# Replacing residues in a minibinder against a Phocaeicola amidohydrolase-related protein

The starting design was a helical minibinder of 67 residues, set against an amidohydrolase-related domain-containing protein from Phocaeicola. All structures and binding outcomes here were predicted computationally, not measured.

Target sequence: MPTQDAVYQNIRYHGKKEGVPVVDDNGRVLSEVVRVMEICAEANIIFATGHSSSEESITLARKAREVGVRKCVVTHANSGIWKMTHDQIKRCIDLGAWMEYSYITNLWGPGTGLPDFERMSDKEFADFARIAPQRSIITTDLGQVGMPHPVDGMRRCILALLENGLAQKQVDFMVRSNPAQLVGLSVSE

Starting design: SRSRRRLYEYLLTPIVEIAFATDNYREEFRELAEFLIEIFNLDVSEEELEETLEEIYEIMDEMRRNR

Predicted structure:
């Protein structure tokens, strides 16, 4: 477990670092990013798109597929920062990517540690989540001062999804079996 | 023990998110685990819950030391 987590953290660090360009002026994935993808493919570990625009994320997902990455995760696909449409999400799924939806988007805003961000409604969040539950995971991205505790965030997220019409099985995919599969565990039925 | 394994799988994402965020996680994990047992109707005994939580605490302590 610690060895797996150490590799995971290192790859996320290199592939998700804010402010690091991932494509050149012609829209081609930088060779250093391709090398990270190759490492992820060889080790069968997660390659995450990080803080990338909606078009950059599609470009990354396409290249990751070409390289043989089986665990390409589109980071914070529900974020209003990226303005990713449902059609763009479906495009990434067709390329074989996994979608990550983070509940922090429903918890930030006035009176919190992240006051300048616009809060997403639970209905909007559920509309993202229902697109492809079998190819999606849920995170909270919590832990910052002034934000709810990650446990509260996860509990609230699960309730929000159920209350907005997702079946228990759909939520189970996103909070249990899909995450376990991505980190390399044999998933119980 | 199948339900115990499923409970553990539900807790994987919280483990990663909490291990590096805060020092006070034991009560929080118990609360989340009890919520998951109720919501997903997991057949987990009190003994199995305690064993699962202790395994998680050991994993998290190790992750924090190796950071």
């Amino acid at each position: 477990m610690p060895t797996q987590d150490a590799v995971y953290q290192n790859i996320r660090y290199h592939g998700k670092k804010e402010g690091v360009p991932v494509v050149d002026d012609n829209g081609r994935v930088l060779s250093e990013v391709v090398r990270v993808m190759e490492i992820c493919a060889e080790a069968n570990i997660i390659f995450a798109t990080g803080h990338s625009s909606s078009e950059e994320s599609i470009t990354l997902a396409r290249k990751a597929r070409e390289v043989g990455v089986r665990k390409c995760v589109v980071t914070h696909a529900n974020s209003g920062i990226w303005k990713m449409t449902h059609d763009q999400i479906k495009r990434c799924i067709d390329l074989g990517a996994w979608m990550e939806y983070s509940y922090i988007t429903n918890l930030w805003g006035p009176g919190t540690g992240l006051p300048d961000f616009e809060r997403m409604s639970d209905k909007e969040f559920a509309d993202f989540a229902r697109i492809a539950p079998q190819r999606s995971i849920i995170t909270t991205d919590l832990g910052q001062v002034g934000m709810p505790h990650p446990v509260d965030g996860m509990r609230r997220c699960i309730l929000a999804l159920l209350e907005n019409g997702l079946a228990q099985k759909q939520v189970d995919f996103m909070v249990r079996s899909n995450p376990a599969q991505l980190v390399g565990l044999s998933v119980s039925e | 023990s199948r339900s115990r394994r499923r409970l553990y799988e539900y807790l994987l994402t919280p483990i990663v998110e909490i291990a590096f965020a805060t020092d006070n996680y034991r009560e929080e994990f118990r609360e989340l685990a009890e919520f998951l047992i109720e919501i997903f109707n997991l057949d987990v005994s009190e003994e199995e819950l305690e064993e699962t939580l202790e395994e998680i605490y050991e994993i998290m302590d190790e992750m924090r030391r190796n950071r």

On the binder's first helix, Glu9 formed a salt bridge with target Arg176, Tyr10 hydrogen-bonded to target Asp172, and Glu17 hydrogen-bonded to the target loop at Thr140 and Asp141. The second helix laid Leu32, Phe35 and Phe40 across a helical target surface that included Val151, Ile158 and Val171.

## Step 1: R2S and F35Y

Under R2S and F35Y, predicted affinity moved downward, so the starting design was kept. Ser2, near the binder's N-terminus, gave up arginine's salt bridge to target Glu189. Tyr35 still rested on target Arg155 and Ile158 but lost Leu159, perhaps because a hydroxyl suits that greasy patch poorly. Either loss could have mattered.

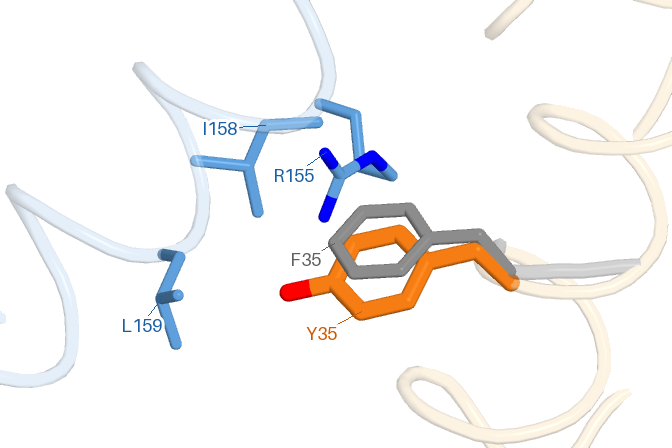
F35Y beside target Arg155, Ile158 and Leu159, with the old side chain gray, the new one orange and target residues blue. In every panel, a dashed line is a polar contact in that particular model; a bond that most other predictions lack is treated as absent in the text.

## Step 2: Y10E, E17L, I18W and F35W

Together, Y10E, E17L, I18W and F35W in the binding region strongly disfavored predicted binding. The binder could not be placed reliably, leaving no new contacts to inspect. Plausibly, Glu10 repelled target Asp172, Leu17 could not replace glutamate's hydrogen bonds, or the tryptophans were too bulky.

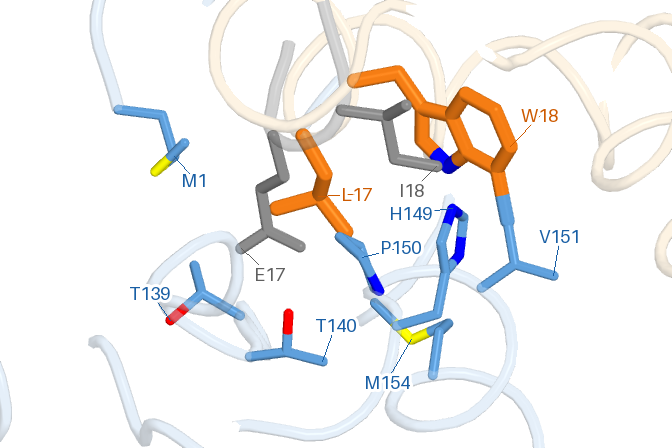
E17L and I18W near target Thr140, His149 and Pro150.

## Step 3: Y8V, E17R, I18F and E62V

The predicted consequence of Y8V, E17R, I18F and E62V was weakened binding. Arg17 traded the loop hydrogen bonds for a salt bridge with target Asp141, possibly a poor exchange. Phe18 lay against target Pro150 and Val151 instead of His149 and Pro150, while neither valine held a steady contact.

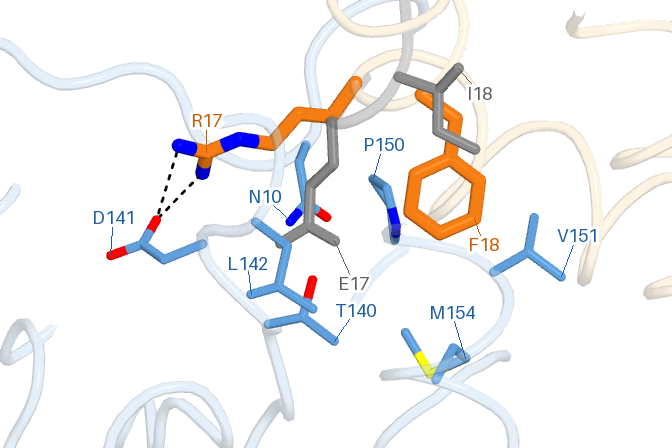
E17R and I18F near target Thr140, Asp141, Pro150 and Val151.

## Step 4: R6K and T13H

R6K with T13H was a predicted improvement, and both were carried forward. Lys6 kept arginine's contacts, including its closeness to the like-charged target Arg176. Midway along the first helix, Thr13 had leaned on target Thr139 and Met154. His13 instead hydrogen-bonded to the backbone of target Ile138 and packed against Val175 and Pro179. A ring that can both pack and hydrogen-bond seems the likelier contributor, although neither replacement was tested alone.

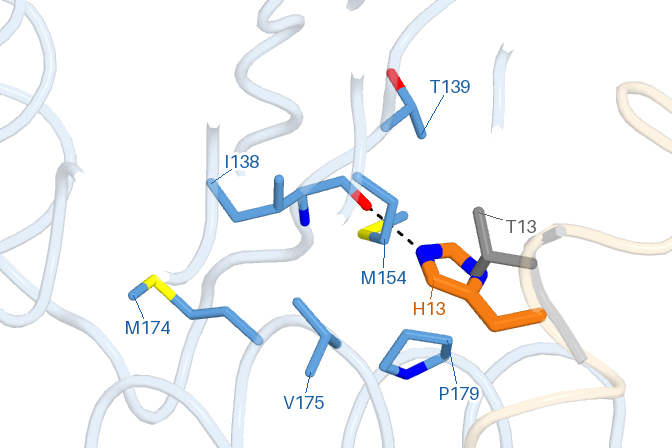
T13H among target Ile138, Thr139, Val175 and Pro179.

## Step 5: L12Y and V16I

L12Y with V16I was a gain for modelled binding, and both joined the best design so far. Tyr12 kept leucine's contact with target Leu185 and added Val183. Ile16 reached target Asn10, where valine had found no steady partner. Both larger side chains may have helped by covering more surface alongside the first helix.

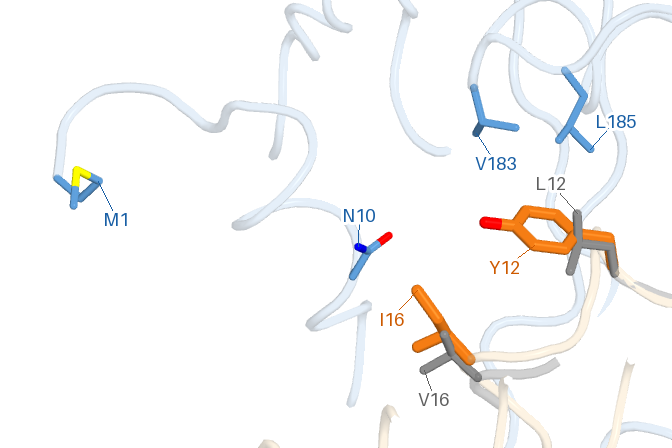
L12Y and V16I with target Asn10, Val183 and Leu185.

## Step 6: P14N and N41G

Under P14N and N41G, computed affinity hardly moved, and the pair was not adopted. Asn14 only grazed target Met154, as proline had, and binder loop position 41 made no steady contact with either residue in place.

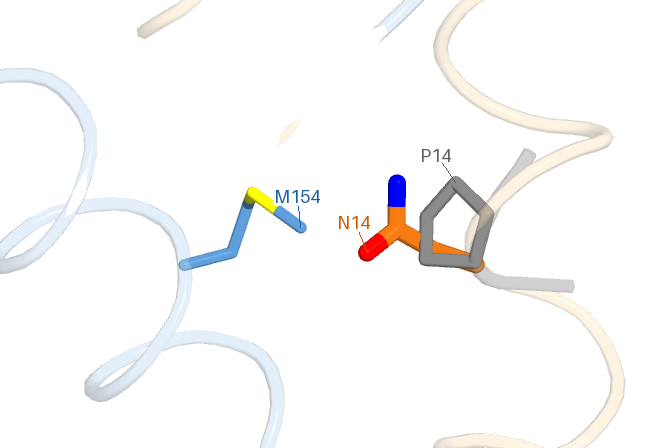
P14N beside target Met154.

## Step 7: E17M and L36S

E17M and L36S heavily disfavored binding in the prediction. Met17 touched target Thr139 but lost the hydrogen bonds to Thr140 and Asp141. A carboxylate readily accepts such bonds from backbone amides and hydroxyls, which methionine does poorly. Ser36 lost a faint contact with target Ile158 and may also have loosened the binder's core.

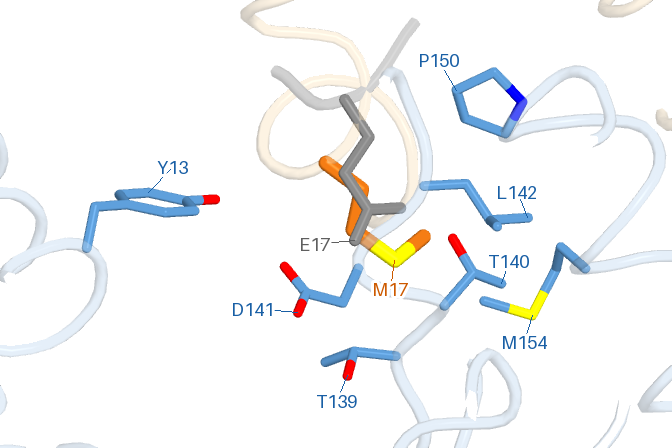
E17M beside target Thr139, Thr140 and Asp141.

## Step 8: E9T and F35Y

The computed consequence of E9T and F35Y was greatly weakened binding. The short, neutral Thr9 still touched target Arg176 but lost the salt bridge, along with the hydrogen bonds to target Ser188. Tyr35 retained target Arg155 but not Ile158 or Leu159, so both interface helices gave up contacts.

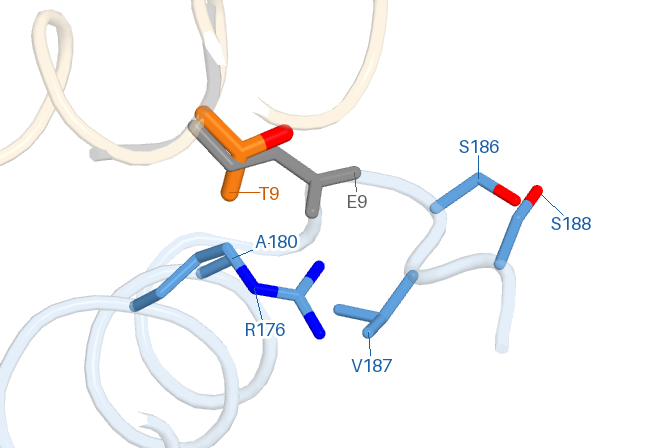
E9T near target Arg176, Ala180 and Ser188.

## Step 9: H13F, I18V, L36Y and I39V

H13F, I18V, L36Y and I39V were predicted to be a major setback. Phe13, whose ring cannot form histidine's hydrogen bond to target Ile138, shifted toward Ala180, Val183 and Leu185. Val18 lost target Pro150, Tyr36 settled against target Ile158, and Val39 kept its backbone hydrogen bond to target Gln168. Added hydrophobic contact apparently did not offset the losses, though no single replacement can be blamed.

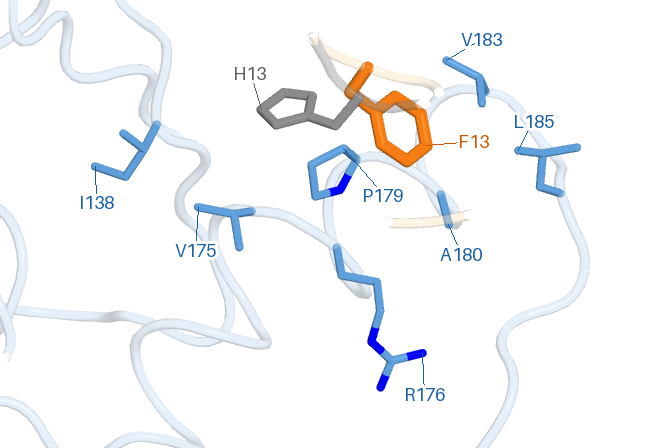
H13F among target Ile138, Pro179, Val183 and Leu185.

## Step 10: H13M and L32S

H13M with L32S was a large loss for predicted binding. Met13 kept target Pro179 but lost Val175 and the hydrogen bond to Ile138. On the second helix, the small, polar Ser32 scarcely reached target Val151, which leucine had covered. This again suggested a role for histidine's hydrogen bond, without isolating it.

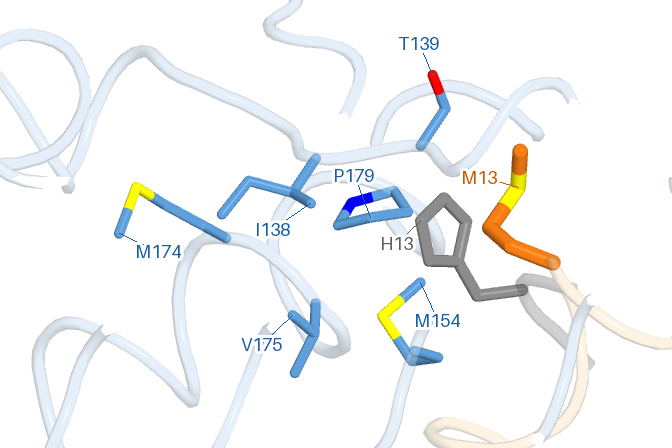
H13M near target Ile138, Val175 and Pro179.

## Step 11: R2Q, E17K, E31I and F35M

Under R2Q, E17K, E31I and F35M, expected affinity fell sharply. No dependable binding arrangement emerged, so any explanation is tentative. Lys17 put a hydrogen-bond donor where an acceptor had served, Ile31 removed the charge that had paired with target Arg155, and Met35 replaced a broad ring with a flexible chain.

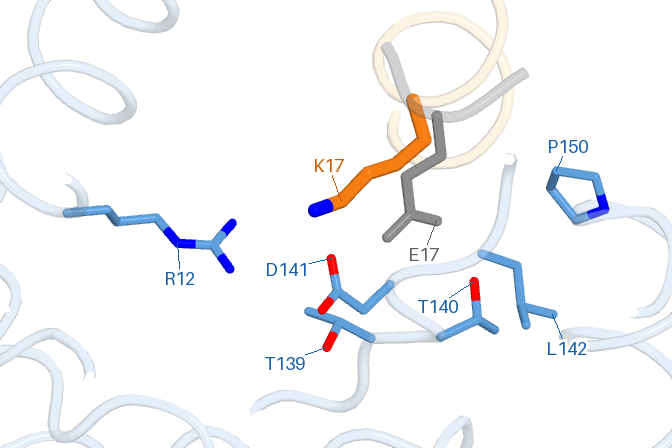
E17K near target Thr140, Asp141 and Pro150.

## Step 12: E9I and T22K

E9I and T22K at the interface strongly disfavored modelled binding. Ile9 remained against target Arg176 and Val187 but offered neither a salt bridge nor side-chain hydrogen bonds. In a binder loop, Lys22 lost threonine's contact with target His149. As with Thr9, packing alone seemed a poor substitute for glutamate's charge.

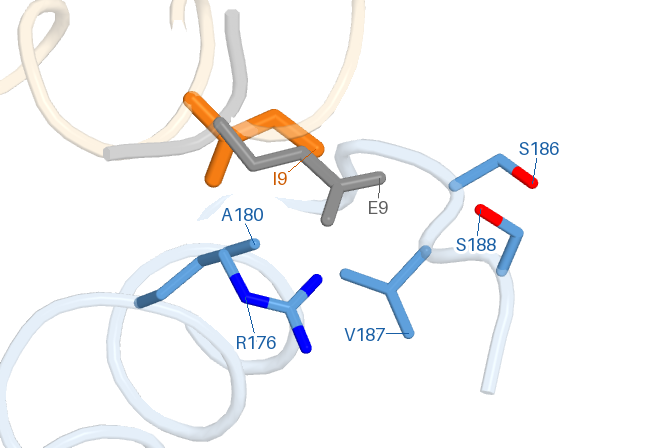
E9I beside target Arg176, Val187 and Ser188.

## Step 13: F35L and I39P

The predicted consequence of F35L and I39P was much weaker binding, and the binder's placement became uncertain. Leucine offers the patch around target Ile158 less surface than phenylalanine. Proline may have distorted the second helix where its backbone had hydrogen-bonded to target Gln168.

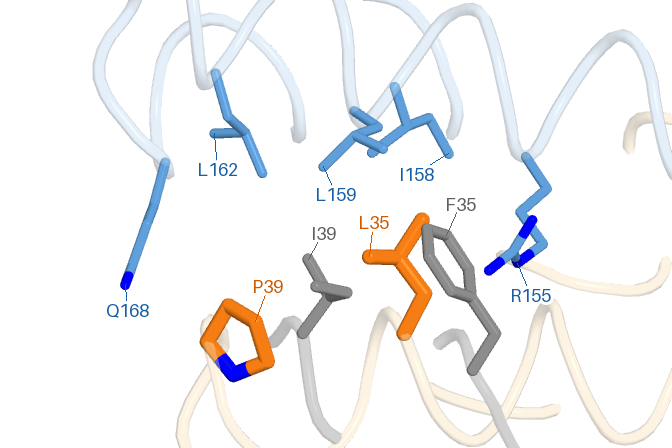
F35L and I39P with target Arg155, Ile158, Leu159 and Gln168.

## Step 14: P14N, I18V, F29M and T52V

P14N, I18V, F29M and T52V were a computed improvement, and all were carried forward. Asn14 sat more fully against target Met154 than proline had, while Val18 kept target Val151 and released Pro150. Binder positions 29 and 52 had no steady target contact before or after, and Glu9 lost contacts with target Val187 and Ser188.

These contacts do not readily explain the gain. Removing a helical proline or adjusting internal packing might have helped, but P14N had brought no clear benefit alongside N41G.

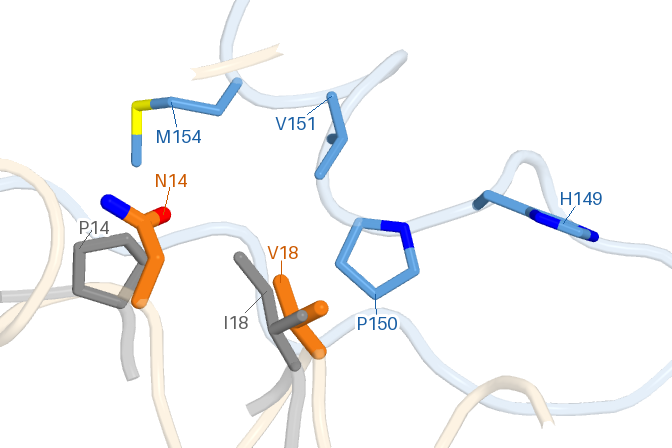
I18V and P14N near target Pro150, Val151 and Met154.

## Step 15: Y10K, Y12L, E28W and E31Q

Y10K, Y12L, E28W and E31Q were a severe setback in the prediction, and the binder shifted on the target. Lys10 formed a salt bridge with target Asp172 but lost Val175 and sat near the positive Arg176. Leu12 lost target Val183 and only brushed Leu185. Trp28 exchanged a hydrogen bond to target His149 for wider packing, while position 31 stayed marginal. Charge repulsion and the missing tyrosine rings may both have contributed.

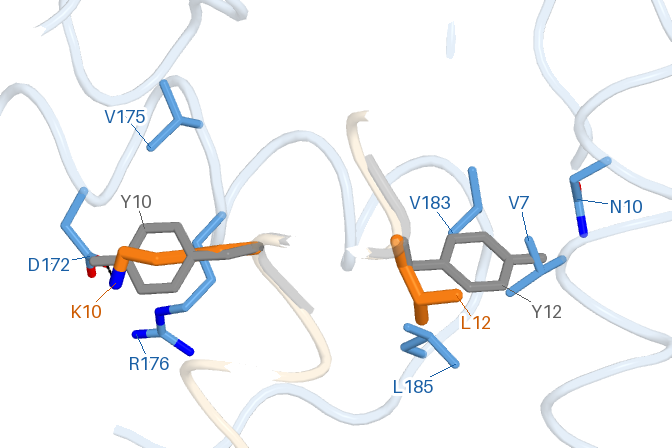
Y12L and Y10K with target Asp172, Arg176, Val183 and Leu185.

## The final design

The best design overall came from step 14 and carried R6K, L12Y, T13H, P14N, V16I, I18V, F29M and T52V. It was predicted to bind far better than the starting design, with a confidently modelled interface.

Final design: SRSRRKLYEYLYHNIIEVAFATDNYREEMRELAEFLIEIFNLDVSEEELEEVLEEIYEIMDEMRRNR

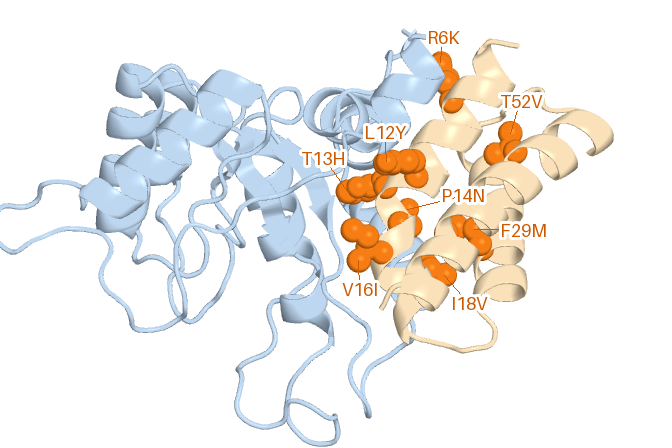
The final complex, with the target pale blue, the binder pale orange and side chains that differ from the start as orange spheres.

## What this target wants from a binder

On the first helix, the predictions favor well-matched polar groups: Glu9 against target Arg176, His13 at the backbone of target Ile138, and Glu17 at target Thr140 and Asp141. Beside these, they favor Tyr10 reaching target Asp172 and Val175, and Tyr12 covering target Val183 and Leu185.

On the second helix, they favor a hydrophobic face, with Leu32 on target Val151 and Phe35 on target Ile158 and Leu159. Binder Phe40 extended that face but was never varied.

The predictions argue against replacing Glu9, His13, Glu17 or Phe35 with the alternatives tried, and against putting serine or proline into that hydrophobic face. Because replacements always came in groups, each preference is an inference, best supported where different combinations pointed the same way.